The target is a phosphopantetheine-binding protein from Streptomyces, possibly a single domain of it. The site is mostly helical, with a largely hydrophobic stretch bordered by polar and acidic residues. The binder is a 121-residue nanobody, numbered sequentially rather than by an antibody scheme.

Target sequence: MPLNSARFELTQVRADILSLLGEHIPVQEGVPDDEDLSARGLTSMAIVALIYSIEDHFEVEIPESQMQLRNFLTVKGITEIVLANQR

Starting nanobody: EVQLVESGGGLVQPGGSLRLSCAASGRTSRINEMGWFRQAPGKGRELVASISTRDGSTYYPDSVEGRFTISRDNAKRMVYLQMNSLRAEDTAVYYCAALILLGGGPLQLYWGQGTQVTVSS

A model of the two together, with the target as the first chain:
């Protein structure tokens, strides 16, 4: 078992991000990791809501310096933010 | 710099209605989007409605869609949340939020102090 047992694995992190995104945009057909989520209707205020959901769900604290719109426009970007802040 | 002040909260029975108001002041011309969040005890803040200042487009999560309506009056610098068919699970502190987007920098987010909504029989 990893020393950080509260840490989520990459596959699970991505799956959970898609579940959280599904509260705001359609995800049923699958979402390519590099797709611009704004094209699916993800608004800037929904990104703020998503940040809070991520912090609550993954028990992470995202630094204000990383709370930039461009960091949350793709599944890949969101996954990277979560993985970087799991400590 | 933006200040937001909420009003209109209170105690209401299930099935009832309330209308929340949010007065914005300060440098409001740069606001890109406004919205309402709520926070129940022991839970995180949850977005319940938002509206673009650019084209007036709105967004609602499934939990409130069809029951809550956000609207705004730019001339009066007001944003409203009409809440109908209220349920016990809508009990929370409701916060007005304003978002300013600056290229390359962090999201600038402003909050009001909140107004309590309690739905109880």
């Amino acid at each position: 078992m990893p020393l950080n047992s509260a840490r989520f694995e990459l596959t699970q992190v991505r799956a959970d991000i898609l579940s959280l995104l599904g509260e705001h945009i359609p995800v049923q057909e699958g979402v390519p990791d590099d797709e611009d989520l704004s094209a699916r209707g993800l608004t800037s205020m929904a990104i703020v809501a998503l940040i809070y959901s991520i912090e609550d769900h993954f028990e992470v604290e995202i630094p204000e310096s990383q709370m930039q719109l461009r960091n949350f426009l793709t599944v890949k970007g969101i996954t990277e933010i979560v993985l970087a802040n799991q400590r | 710099e933006v200040q937001l002040v909420e009003s209109g909260g209170g105690l209401v029975q299930p099935g009832g209605s309330l209308r929340l108001s949010c007065a914005a002041s300060g440098r409001t011309s740069r606001i890109n989007e406004m919205g309402w969040f709520r926070q129940a005890p022991g839970k995180g803040r949850e977005l319940v409605a938002s509206i673009s200042t650019r084209d007036g487009s709105t967004y609602y999560p499934d939990s409130v869609e069809g029951r809550f309506t956000i609207s705004r009056d730019n001339a009066k610098r007001m944003v409203y949340l009409q809440m109908n068919s209220l349920r016990a699970e809508d009990t929370a502190v409701y916060y007005c939020a304003a978002l300013i987007l600056l290229g390359g920098g962090p999201l600038q987010l402003y909050w009001g102090q909140g107004t309590q909504v309690t739905v109880s029989s």

At the start, target M45 is surrounded by binder E33, F37, L47, S50, A97 and L99. Binder F37, R45 and W111 lie against target Y52, Y59 reaches target E23 and H24, and the CDR3 loop extends to target E64, M67 and L69. All structures and binding effects here are model predictions, and experiments might show otherwise.

## Variant 1: G103E/G105L

Both substitutions replace glycines in the binder's CDR3. G103 has no stable contact, and G105 only grazes target Q68. The variant ranks higher and becomes the running best. E103 remains free of the target and L105 still only grazes Q68, so contacts do not explain the gain. Replacing glycines may make the loop less flexible.

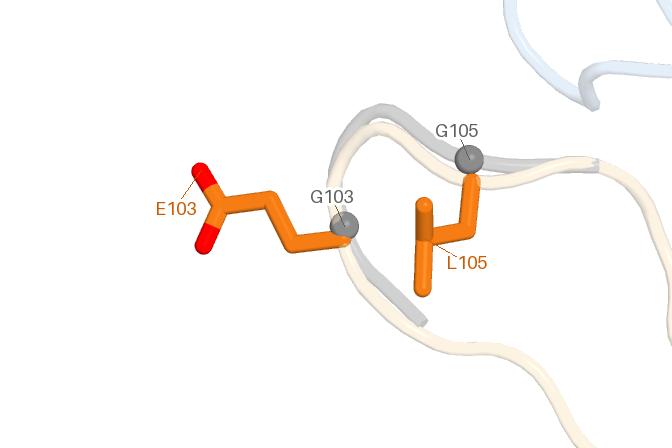
G103E/G105L is shown with no target residue near enough to draw; close-ups use gray for old side chains, orange for new ones and blue for the target. Throughout, dashed lines are the polar contacts of just the one model drawn; only those that persist from model to model count as bonds in the text.

## Variant 2: L99A/L101N

In CDR3, L99 rests against target S44, M45 and V48, while L101 lightly touches S44 and L69. The pair is inferior by the score. A99 scarcely reaches S44 and M45, and although N101 meets L69, binder P106 loses target E64. Alanine probably leaves too much hydrophobic surface uncovered.

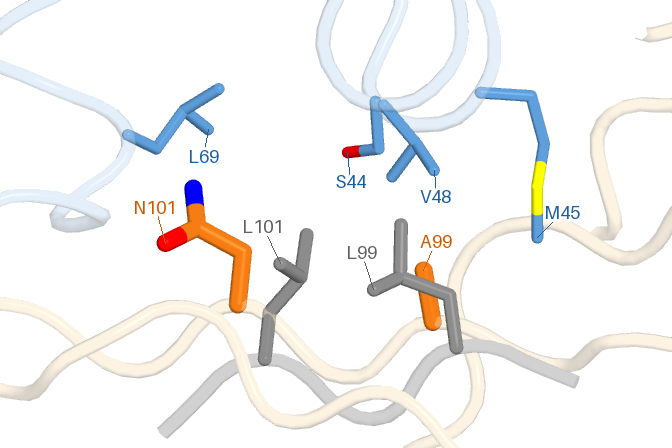
L99A/L101N is shown with target S44, M45, V48 and L69.

## Variant 3: G35N/S50A

G35 in CDR1 brushes target M45, and S50 in CDR2 sits against it. Computed binding goes down sharply. No reliable pose emerges, so new contacts cannot be read. Asparagine may crowd the space that glycine leaves for M45, though the lost serine hydroxyl could also matter.

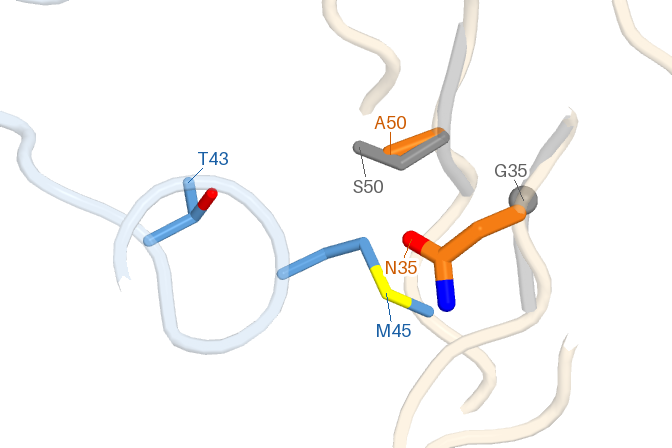
G35N/S50A is overlaid on the earlier design's pose, with target T43 and M45.

## Variant 4: E33K/L99W

E33 in CDR1 contacts target M45 and hydrogen-bonds to its backbone, while L99 covers S44, M45 and V48. This variant ranks far lower and cannot be placed with confidence. Lysine cannot accept a hydrogen bond as glutamate can, and tryptophan may be too bulky here; either could be responsible.

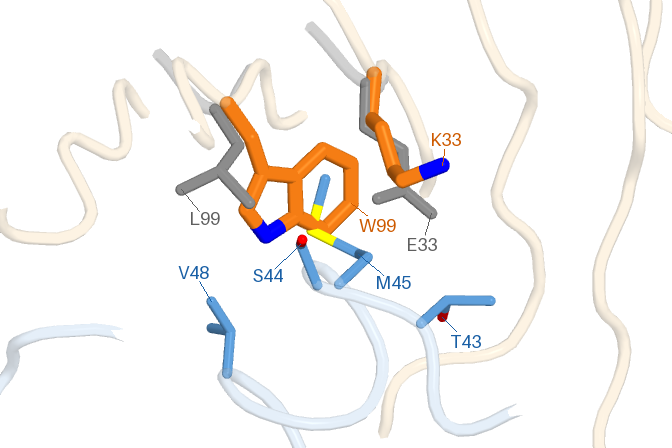
E33K/L99W is overlaid on the earlier design's pose, with target T43, S44, M45 and V48.

## Variant 5: A97W/L105N

A97 in CDR3 lies directly against target M45, whereas L105 only skims Q68. The result is far inferior by the score, and its binding mode is uncertain. Tryptophan in place of alanine is the likelier cause, since it could fill the space M45 occupies.

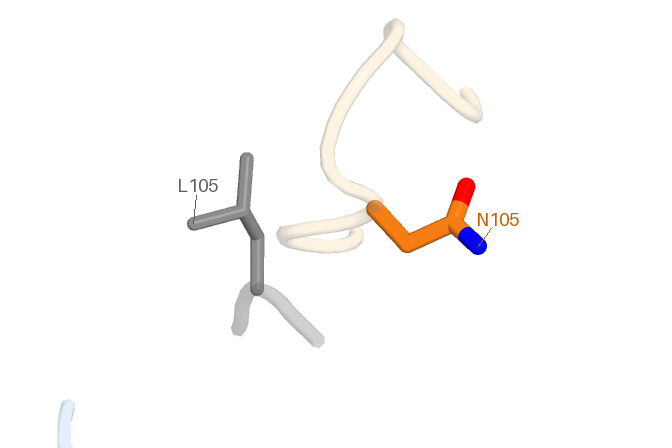
L105N is overlaid on the earlier design's pose, with no target residue near enough to draw.

## Variant 6: E33K/P106V/L107I

Here the change at E33, which bonds to the target M45 backbone, joins two in CDR3. P106 contacts target E64, and L107 forms a backbone-to-backbone hydrogen bond with M67. Computed binding goes down steeply, leaving no dependable pose. E33K is shared with variant 4, which casts suspicion on it, but removing proline may also loosen the loop.

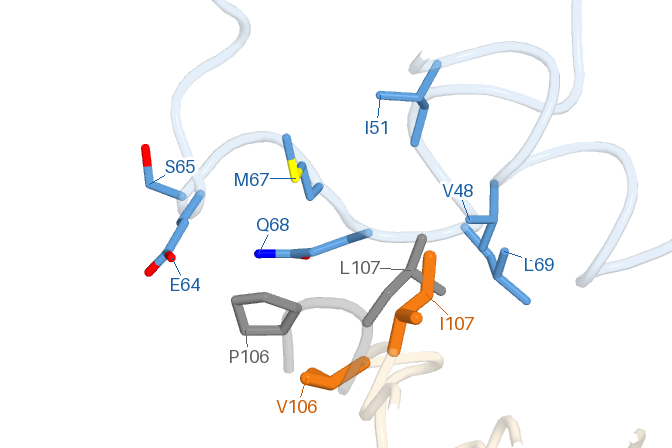
P106V/L107I is shown with target V48, I51, E64, S65, M67, Q68 and L69.

## Variant 7: S50Q/Y59F/L105S

S50 touches target M45, and L105 grazes Q68. Y59 in CDR2 lies against target H24 and hydrogen-bonds to it and to the E23 backbone. The combination ranks much lower. Q50 keeps M45 and adds a hydrogen bond to target T43, while S105 remains peripheral. F59 still touches H24 but has no hydroxyl for hydrogen bonding, a loss the new bond apparently does not offset.

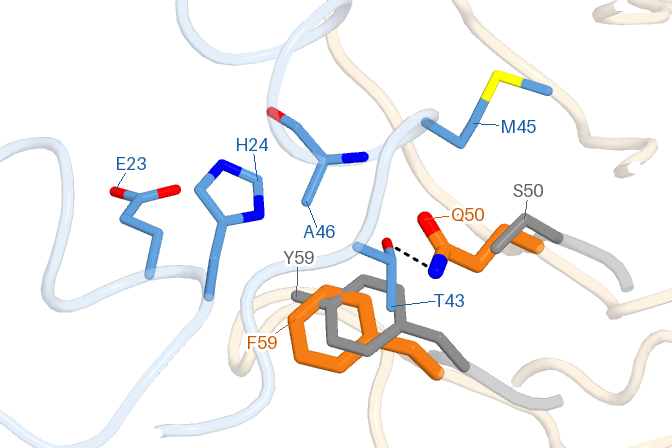
S50Q/Y59F is shown with target E23, H24, T43, M45 and A46.

## Variant 8: E33W/Y59Q

Both old residues form hydrogen bonds, E33 to the target M45 backbone and Y59 to E23 and H24. Computed binding goes down. W33 lies against T43 and M45 without the backbone bond, and Q59 turns to T43, hydrogen-bonding there instead. Contacts with T43 seem a poor exchange for the original polar interactions.

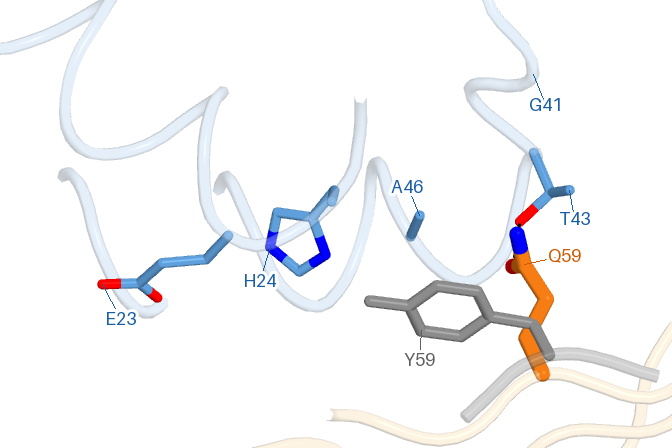
Y59Q is shown with target E23, H24, G41, T43 and A46.

## Variant 9: S50T/L105F

S50 borders target M45, and L105 has only a marginal contact with Q68. By the score, the variant is inferior. T50 and F105 keep those contacts, but binder Y59 loses its hydrogen bond to target H24. Threonine's extra methyl group may shift CDR2 enough to disturb that bond.

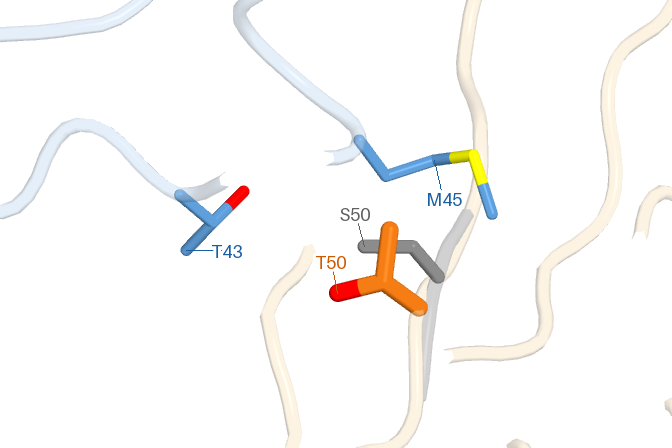
S50T is shown with target T43 and M45.

## Variant 10: A97G/L107I

A97 supports target M45, and the L107 backbone pairs with that of M67. The running best stays, as this variant ranks lower. I107 keeps the hydrogen bond and contacts M67 and L69. However, G97 hardly reaches M45, and binder L99 loses target V48. Removing the alanine methyl group probably loosens the fit around M45.

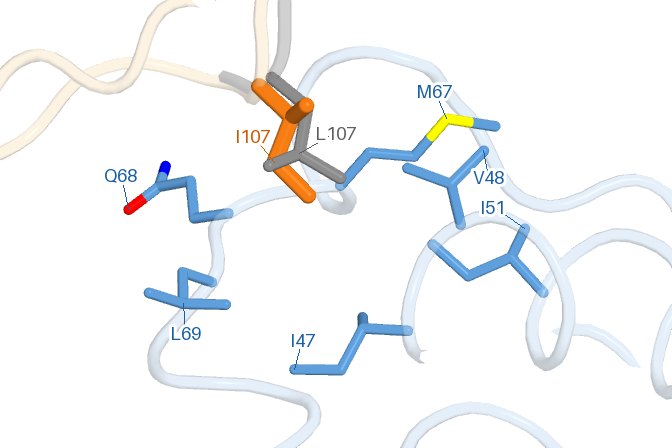
L107I is shown with target I47, V48, I51, M67, Q68 and L69.

## Variant 11: E33K/S50I/Y59H

E33 and S50 flank target M45, with E33 bonded to its backbone, and Y59 bonds to E23 and H24. A large fall in computed binding follows, and no trustworthy pose is found. As in the earlier E33K variants, the lost carboxylate is a plausible cause, although added bulk at 50 and a shorter side chain at 59 may contribute.

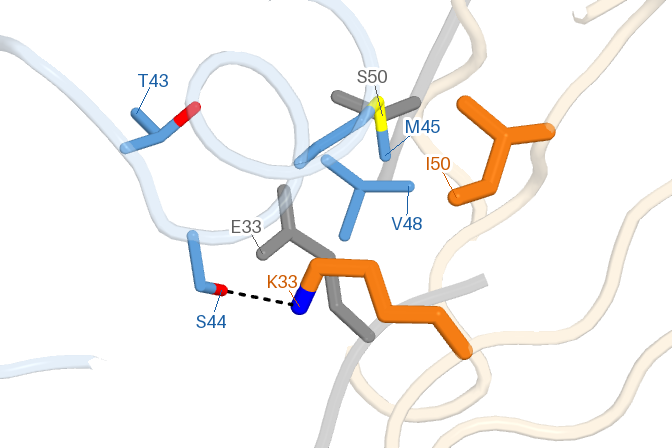
E33K/S50I is shown with target T43, S44, M45 and V48.

## Variant 12: G35K/L101G/L105V

All the old contacts are light: G35 with target M45, L101 with S44 and L69, and L105 with Q68. The variant ranks far lower, with its placement unresolved. A long, charged lysine probably fits poorly beside M45, consistent with the result for asparagine at 35. Glycine at 101 may also make CDR3 more mobile.

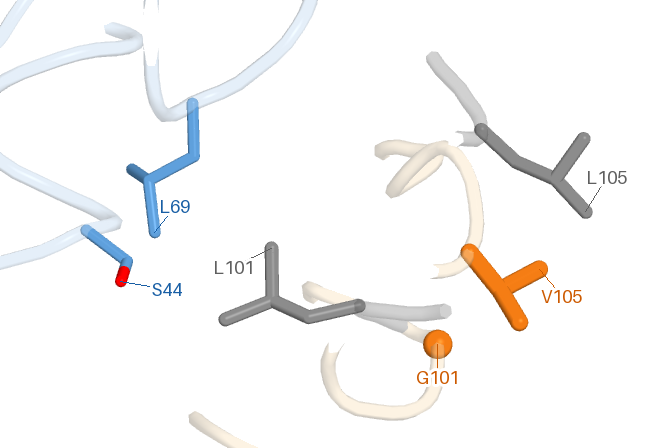
L101G/L105V is overlaid on the earlier design's pose, with target S44 and L69.

## Variant 13: M34V/L107Y

M34 in CDR1 scarcely touches target M45, and L107 holds the backbone hydrogen bond to M67. This pair is superior by the score and becomes the running best. Y107 keeps the bond and spreads over target V48, I51, M67 and L69, while V34 stays marginal. Binder E33 gains contact with S44 and L101 with L69, although F37 loses V48. The aromatic ring's coverage of this hydrophobic patch is the likely benefit, but M34V is not tested separately.

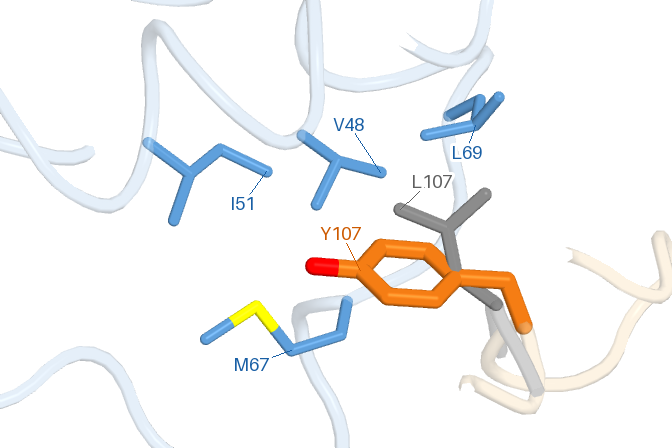
L107Y is shown with target V48, I51, M67 and L69.

## Variant 14: G35A/Y59F/L105E

In the new running best, G35 brushes target M45, Y59 hydrogen-bonds to H24, and L105 skims Q68. Computed binding goes down by a wide margin. A35 now presses on M45, F59 only grazes H24, and E105 stays peripheral. Binder E33 loses target S44, and L47 loses A46. The missing hydroxyl probably matters, and even a methyl group at 35 may displace M45.

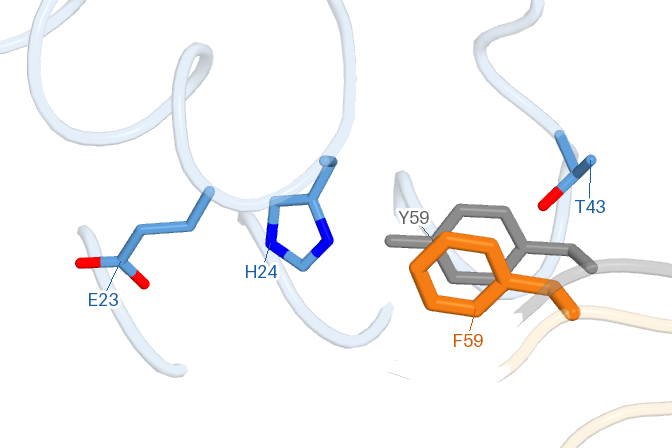
Y59F is shown with target E23, H24 and T43.

## Variant 15: L105P/P106G/Y107W

Along CDR3, L105 grazes target Q68, and P106 contacts E64, S65 and M67. Y107 covers V48, I51, M67 and L69 and bonds to the M67 backbone. The rewritten segment is far inferior by the score. W107 covers the same patch but lacks the hydrogen bond, and P105 and G106 make only faint contacts. Moving the proline probably changes the loop's shape, though tryptophan's bulk could also disrupt the backbone pairing.

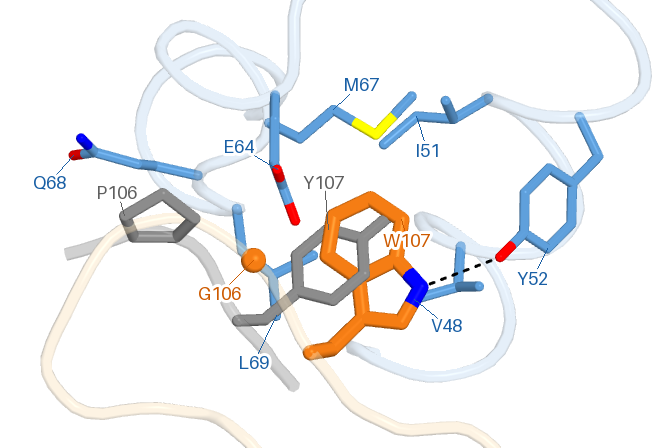
P106G/Y107W is shown with target V48, I51, Y52, E64, M67, Q68 and L69.

## Variant 16: L99I/L101I/L105S

L99 contacts target S44, M45 and V48, L101 contacts L69, and L105 lightly touches Q68. Computed binding goes up, and the substitutions are carried into the running best. I99 keeps S44 and M45, I101 keeps L69, and S105 remains marginal. Binder F37 regains V48 as I99 releases it, while L47 loses A49. These small shifts do not clearly explain the gain; the branched isoleucines may steady the loop while preserving its hydrophobic character.

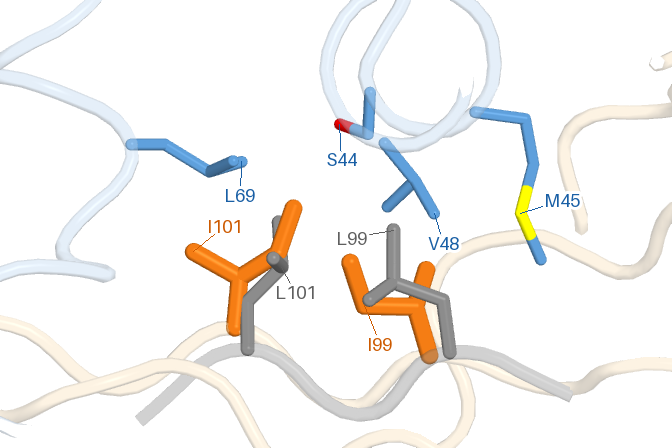
L99I/L101I is shown with target S44, M45, V48 and L69.

## Variant 17: G104T/Y107S

G104 in CDR3 only brushes target Q68, while Y107 spans V48, I51, M67 and L69 and pairs with the M67 backbone. The variant ranks much lower. T104 still brushes Q68, but S107 hardly reaches M67 and L69 and lacks the hydrogen bond. Binder I99 also loses target S44. Serine probably leaves the hydrophobic patch exposed, although replacing G104 may strain the loop as well.

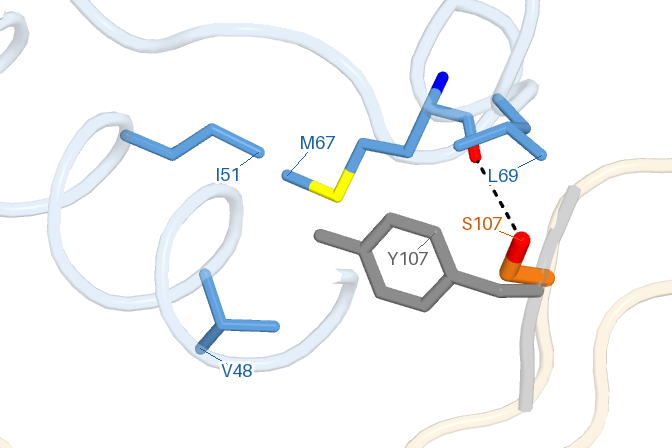
Y107S is shown with target V48, I51, M67 and L69.

## The resulting design

Variant 16 is the overall best, carrying M34V/L99I/L101I/G103E/G105S/L107Y relative to the start. It ranks far higher than the starting nanobody, and its interface is predicted with confidence.

Final nanobody: EVQLVESGGGLVQPGGSLRLSCAASGRTSRINEVGWFRQAPGKGRELVASISTRDGSTYYPDSVEGRFTISRDNAKRMVYLQMNSLRAEDTAVYYCAAIIILEGSPYQLYWGQGTQVTVSS

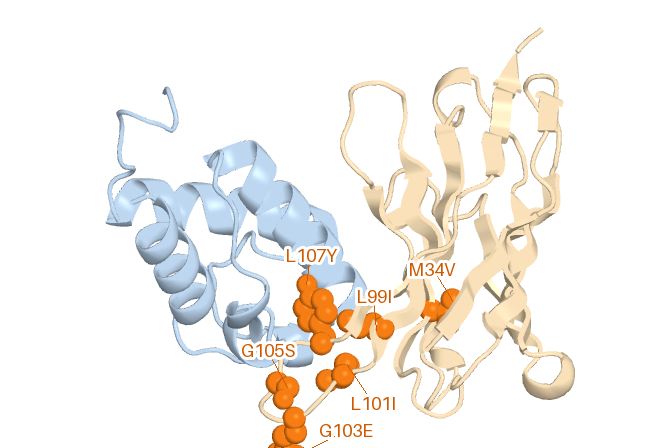
The whole final complex is shown with the target in pale blue, the binder in pale orange and side chains that differ from the start as orange spheres.

## What this target wants from a binder

Because every substitution is tested alongside others, preferences at single positions are inferences. The predictions favor a close-fitting pocket for target M45, lined by binder E33, F37, L47, S50, A97 and I99. They favor glycine at 35, serine at 50, alanine at 97 and a medium-sized aliphatic side chain at 99. Binder L109 and W111 extend the hydrophobic contact to target V48 and Y52.

The favored polar anchors are glutamate at 33, hydrogen-bonded to target S44 and the M45 backbone, and tyrosine at 59, whose hydroxyl can reach the E23 backbone or H24. In CDR3, the predictions favor tyrosine at 107, covering V48, I51, M67 and L69 with its backbone bonded to M67. Proline at 106 rests on E64 and S65, and isoleucine at 101 on L69. Position 105 contributes little direct contact, and serine there appears in both higher- and lower-ranking variants.

The changes to avoid, on these predictions, are crowding or hollowing out the M45 pocket, placing lysine at 33, removing the hydroxyl at 59, moving the proline from 106, and shrinking 107 to a small polar residue.